Fitting a helical minibinder to DnaK

The site posed a problem of mixed chemistry. Leucines, alanines and a phenylalanine lay along the target's helices among arginines and acidic residues, so a binder had to cover nonpolar surface while leaving the neighboring charges with water or a partner. The target was a sequence from Pseudomonadota annotated as molecular chaperone DnaK, and the binder was an 80-residue minibinder that met it with two helices.

Target sequence: MEIEQFRARLLAEQKETVAAIQQAQQSAAPVELDQSSVGRVSRIDAIQQQALAQGFLERLSVRKRKIEAAMARIDAGTYGLCCACHDDIEPERLNADPAVVFCRECATGR

Starting binder: SELEKLIAETRRQMLRTFREISESEQELERLEAEGSPEAREAIARLEAKIAENERKLTRLMKRYYKLVAENRRLQAEQAQ

All structures and outcomes here came from a predictive model, not from measurement, and real binding may differ. Each step made one or more substitutions in the reference, meaning the best design up to that point, and was judged against it.

1. F18Y added a hydroxyl to a ring on the binder's first helix that lay against the target's F56 and R59. It yielded a binder predicted to be tighter, which became the reference. The tyrosine kept both neighbors, while the binder's K66 and R72 lost their contacts. A ring with a polar tip may suit a spot between a phenylalanine and an arginine, though the contacts alone did not explain the gain.

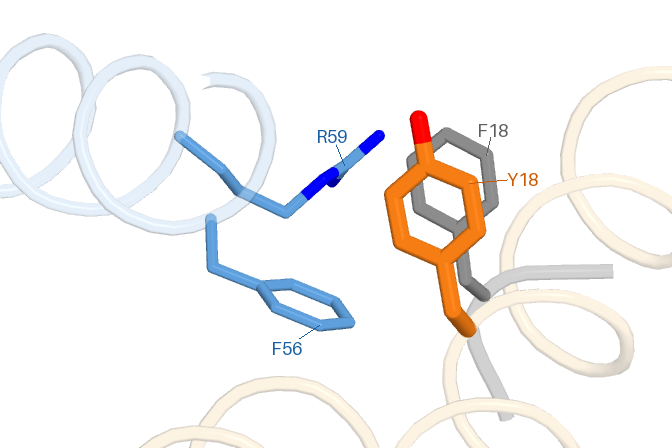
F18Y beside target F56 and R59, with the old side chain in gray, the new one in orange and target residues in blue. Here and below, any dashes link polar atoms that lie close in one sampled model; some don't hold up in repeat predictions, and the text doesn't count them.

2. R11E, A51F and Y65L came together. The binder's R11 had touched target L52, A51 had grazed A96, and Y65 had covered Q23, A24 and S27. Predicted engagement waned, and the reference stayed. E11 and L65 kept the old neighbors and F51 reached target R63, A96 and D97, but the binder shifted, pulling its M14 and Y18 off target F56 and its L15 off L52. That lost packing probably mattered, although no single substitution could be blamed.

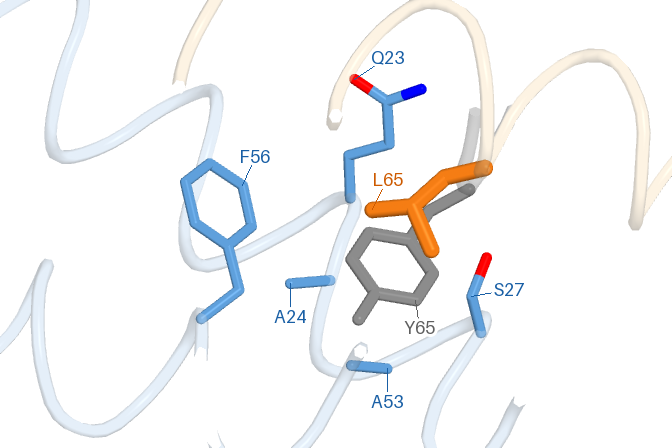
Y65L with target Q23, A24, S27, A53 and F56.

3. Y65A, made alone, removed the ring that had covered target Q23, A24 and S27. Its computed effect on binding was unfavorable, and it was dropped. The binder could no longer be placed reliably, so there were no new contacts to read. A methyl group was presumably too small to span this stretch of the target.

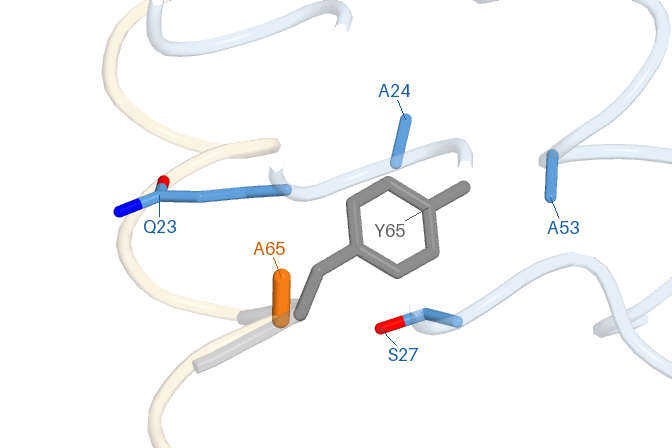
Y65A with target Q23, A24, S27 and A53.

4. A51I, L57V and M61Q changed the middle of the second helix, where A51 had grazed target A96, L57 had touched F56, and M61 had rested on F56 and L60. The variant was predicted to engage the target far less strongly than the reference did, and was discarded. Its position on the target was uncertain. Putting a polar amide against nonpolar side chains was one plausible cost, and adding two beta-branched residues to a helix was another.

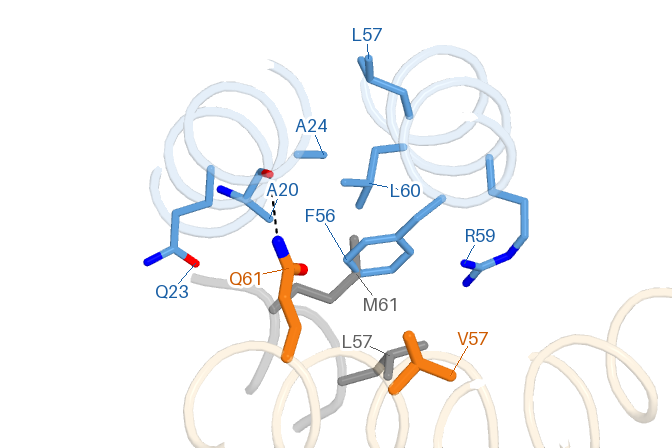
M61Q and L57V with target residues including F56, L57, R59 and L60.

5. R11W replaced an arginine that had touched only target L52. With this substitution, predicted binding went up sharply, and the variant became the reference. The tryptophan lay across target Q49, L52, A53 and F56. Elsewhere, the binder's A48 and K66 gained contacts, while its L15 and L57 gave some up. The broad indole probably buried a largely nonpolar helix face that arginine, like the glutamate in step 2, had met only at the edge.

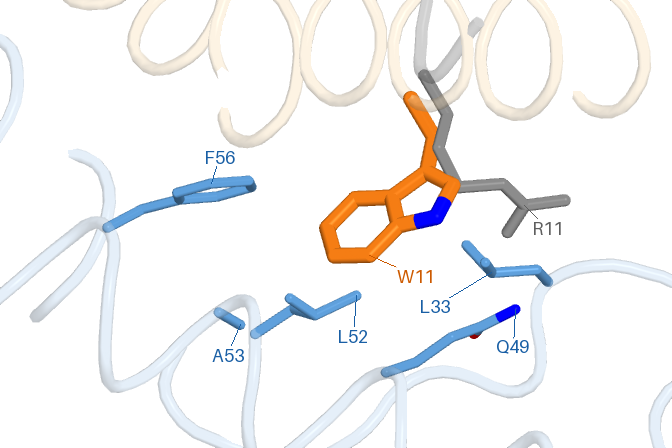
R11W with target L33, Q49, L52, A53 and F56.

6. R40F replaced an arginine early in the second helix that had no lasting contact with the target. It yielded a binder predicted to be about equivalent to the reference, and was not kept. The ring met target R104, and the binder's N-terminal end reached L33, D34 and S37. However, binder E47 lost its salt bridge to R104 and binder T58 left L60, so gains and losses may have canceled.

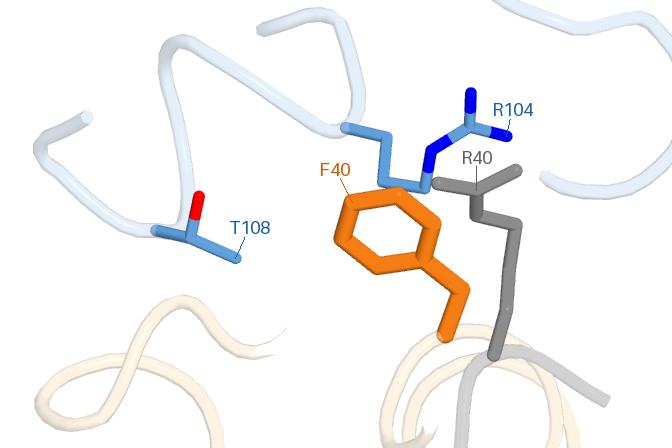
R40F with target R104 and T108.

7. R40F returned alongside A44V and M61V. R40 had lacked a steady partner, A44 had brushed target E92 and A96, and M61 had touched target F56, L57 and L60. Modelled engagement intensified, and all three were carried forward. F40 lay against target E90, R93 and R104, V44 met E92, and V61 kept only L60, which the binder's L57 now touched too. Since R40F alone had changed little, the gain probably needed at least one of its companions. Unlike the earlier glutamine, valine kept position 61 nonpolar.

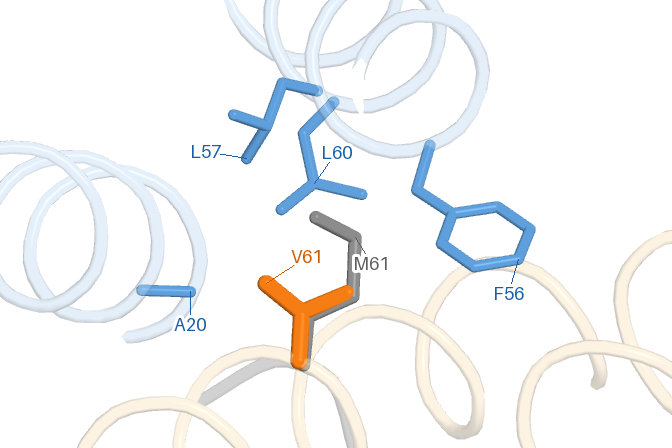
M61V with target A20, F56, L57 and L60.

8. E47L removed a second-helix glutamate that had formed a salt bridge with target R93. The predicted effect was favorable, making this the new reference. Leucine rested against R93, which lost touch with the binder's F40 and paired with its E32. An arginine offers a hydrocarbon stem as well as a charged tip, and this arrangement may have satisfied both.

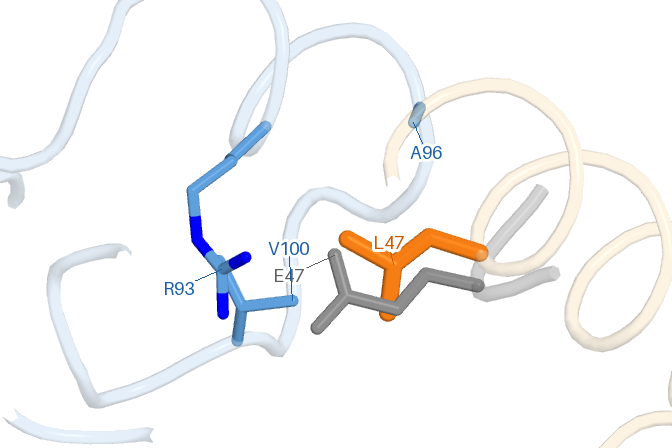
E47L with target R93, A96 and V100.

9. L47I exchanged that leucine, which leaned on target R93, for its isomer. The variant was predicted to engage about as strongly as the reference did, so leucine stayed. Isoleucine touched target A96 and D97 as well as R93, to no clear benefit. Nonpolar character seemed to count for more here than exact shape.

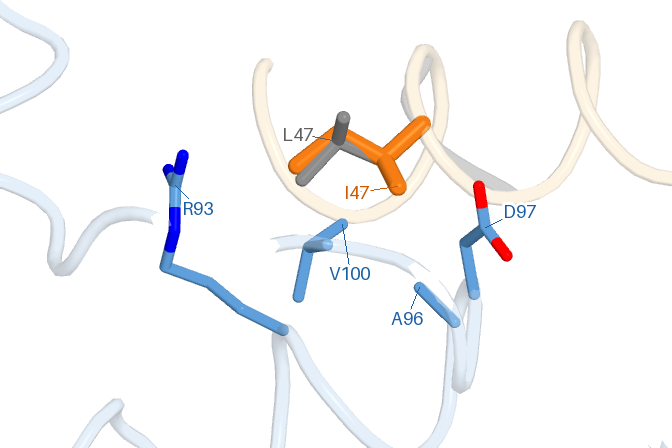
L47I with target R93, A96, D97 and V100.

10. E25D shortened the first-helix acid that had paired with target R59. With this change, expected binding stayed essentially flat, and glutamate was retained. Aspartate formed the same salt bridge, probably because the flexible arginine could accommodate either length.

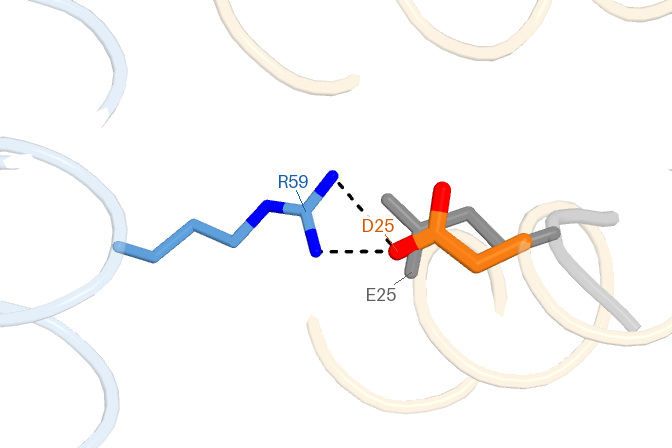
E25D with target R59.

11. V44N put an amide in place of the valine that had touched target E92. It yielded a binder computed to be roughly equal to the reference, and was set aside. Asparagine also sat against E92, suggesting that this position had no particular need for a nonpolar group.

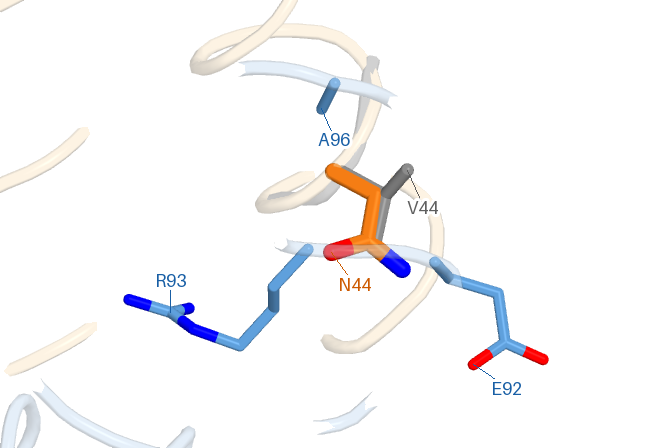
V44N with target E92, R93 and A96.

12. L15T placed a smaller, more polar residue where leucine had met target L52 and F56. Predicted engagement persisted almost unchanged, and leucine stayed. Threonine only skimmed those residues, while the binder's Y18 gained a contact with target G55. With W11, M14 and Y18 covering the same helix face, the binder could perhaps spare this packing.

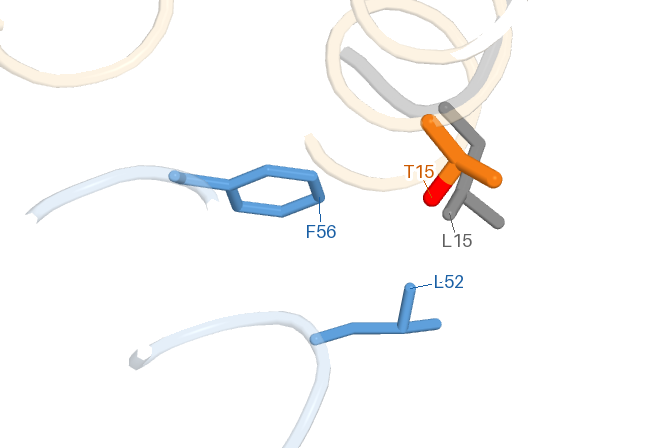
L15T with target L52 and F56.

13. R72V removed an arginine, late in the second helix, that had donated a hydrogen bond to the backbone of target S27. The computed effect was negligible, and the reference stood. Valine found no lasting partner. The bond may have been worth little, as is common where water can take its place.

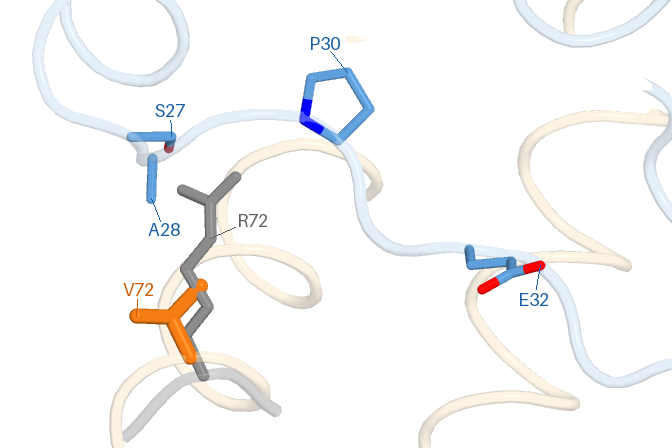
R72V with target S27, A28, P30 and E32.

14. V44A restored the starting alanine where valine had touched target E92. The variant was expected to engage about as strongly as the reference did, and valine remained. Alanine just brushed target E92 and A96, and a few contacts changed elsewhere. Valine thus appeared dispensable, hinting that the gain in step 7 had come from M61V or its pairing with R40F, although M61V was never tried alone.

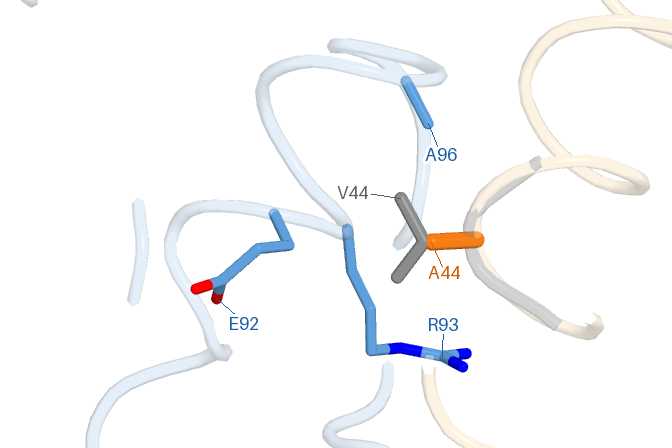
V44A with target E92, R93 and A96.

15. R72A cut back the arginine that had bonded to the backbone of target S27. With alanine there, predicted binding stayed about level, and the reference was kept. A72 made no steady contact, while the binder's I43 picked up target R104. As with valine, the result suggested that this hydrogen bond was optional.

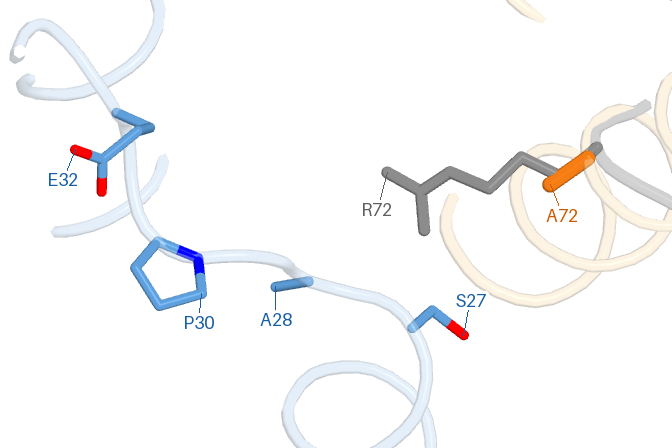
R72A with target S27, A28, P30 and E32.

16. K62Y replaced a second-helix lysine that had paired with target E16 and lain across A19 and A20. It yielded a binder predicted to be on a par with the reference, and was not adopted. Tyrosine kept both alanine contacts and added target Q23, while the binder's own R59 took over the salt bridge to E16. That handover may have offset the loss of the lysine.

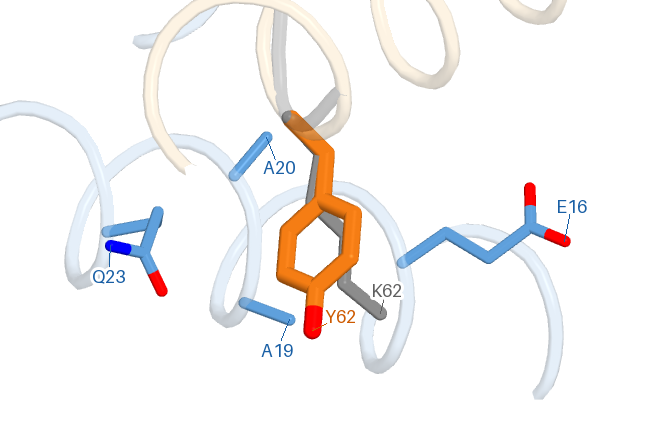
K62Y with target E16, A19, A20 and Q23.

17. T58L enlarged a second-helix residue that had sat against target E16 and T17. Predicted engagement waned, and threonine stayed. Leucine kept those neighbors and reached target L60, but the binder's L57 lost L60, its E54 lost R63, and its K62 lost the salt bridge to E16. The extra bulk probably disturbed a close fit, costing more than the new contact returned.

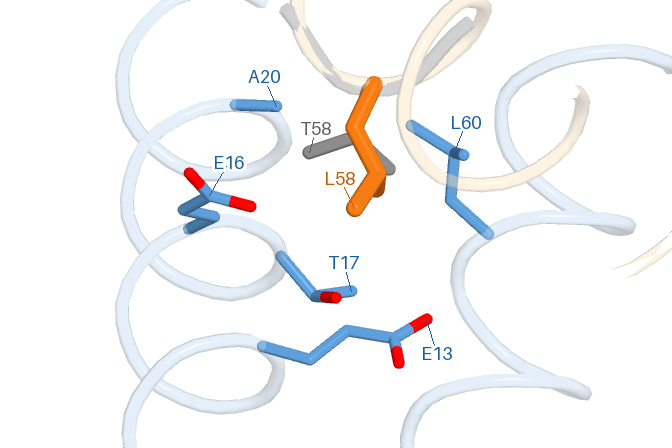
T58L with target E13, E16, T17, A20 and L60.

The best design was the reference set in step 8, carrying R11W, F18Y, R40F, A44V, E47L and M61V. It was predicted to bind far better than the starting binder, and its interface was modelled with confidence.

Final binder: SELEKLIAETWRQMLRTYREISESEQELERLEAEGSPEAFEAIVRLLAKIAENERKLTRLVKRYYKLVAENRRLQAEQAQ

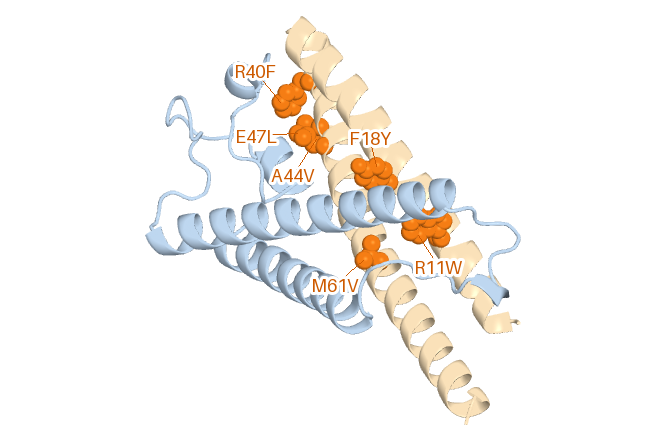
The final complex, with the target in pale blue, the binder in pale orange and side chains that differ from the start as orange spheres.

Above all, the predictions favored broad coverage of the target helix running from Q49 to L60. That meant tryptophan at binder position 11, over target L52, A53 and F56, and tyrosine at 18, beside F56 and R59. Nonpolar residues at 57 and 61 covered target L60, though the evidence for them came only from combined substitutions. On the target's first helix, the predictions preferred the large ring of tyrosine at binder position 65 and the compact threonine at 58.

Near the target's charges, they favored leucine or isoleucine at binder position 47 against R93, with binder E32 supplying the countercharge, and accepted either acid at 25 opposite target R59. Binder positions 15, 44, 62 and 72 tolerated the replacements tried, and phenylalanine at 40 made little difference alone. The changes to avoid were stripping the ring from 65, crowding 58 with leucine and, less certainly, making 61 polar or shifting the binder's first helix away from target L52 and F56.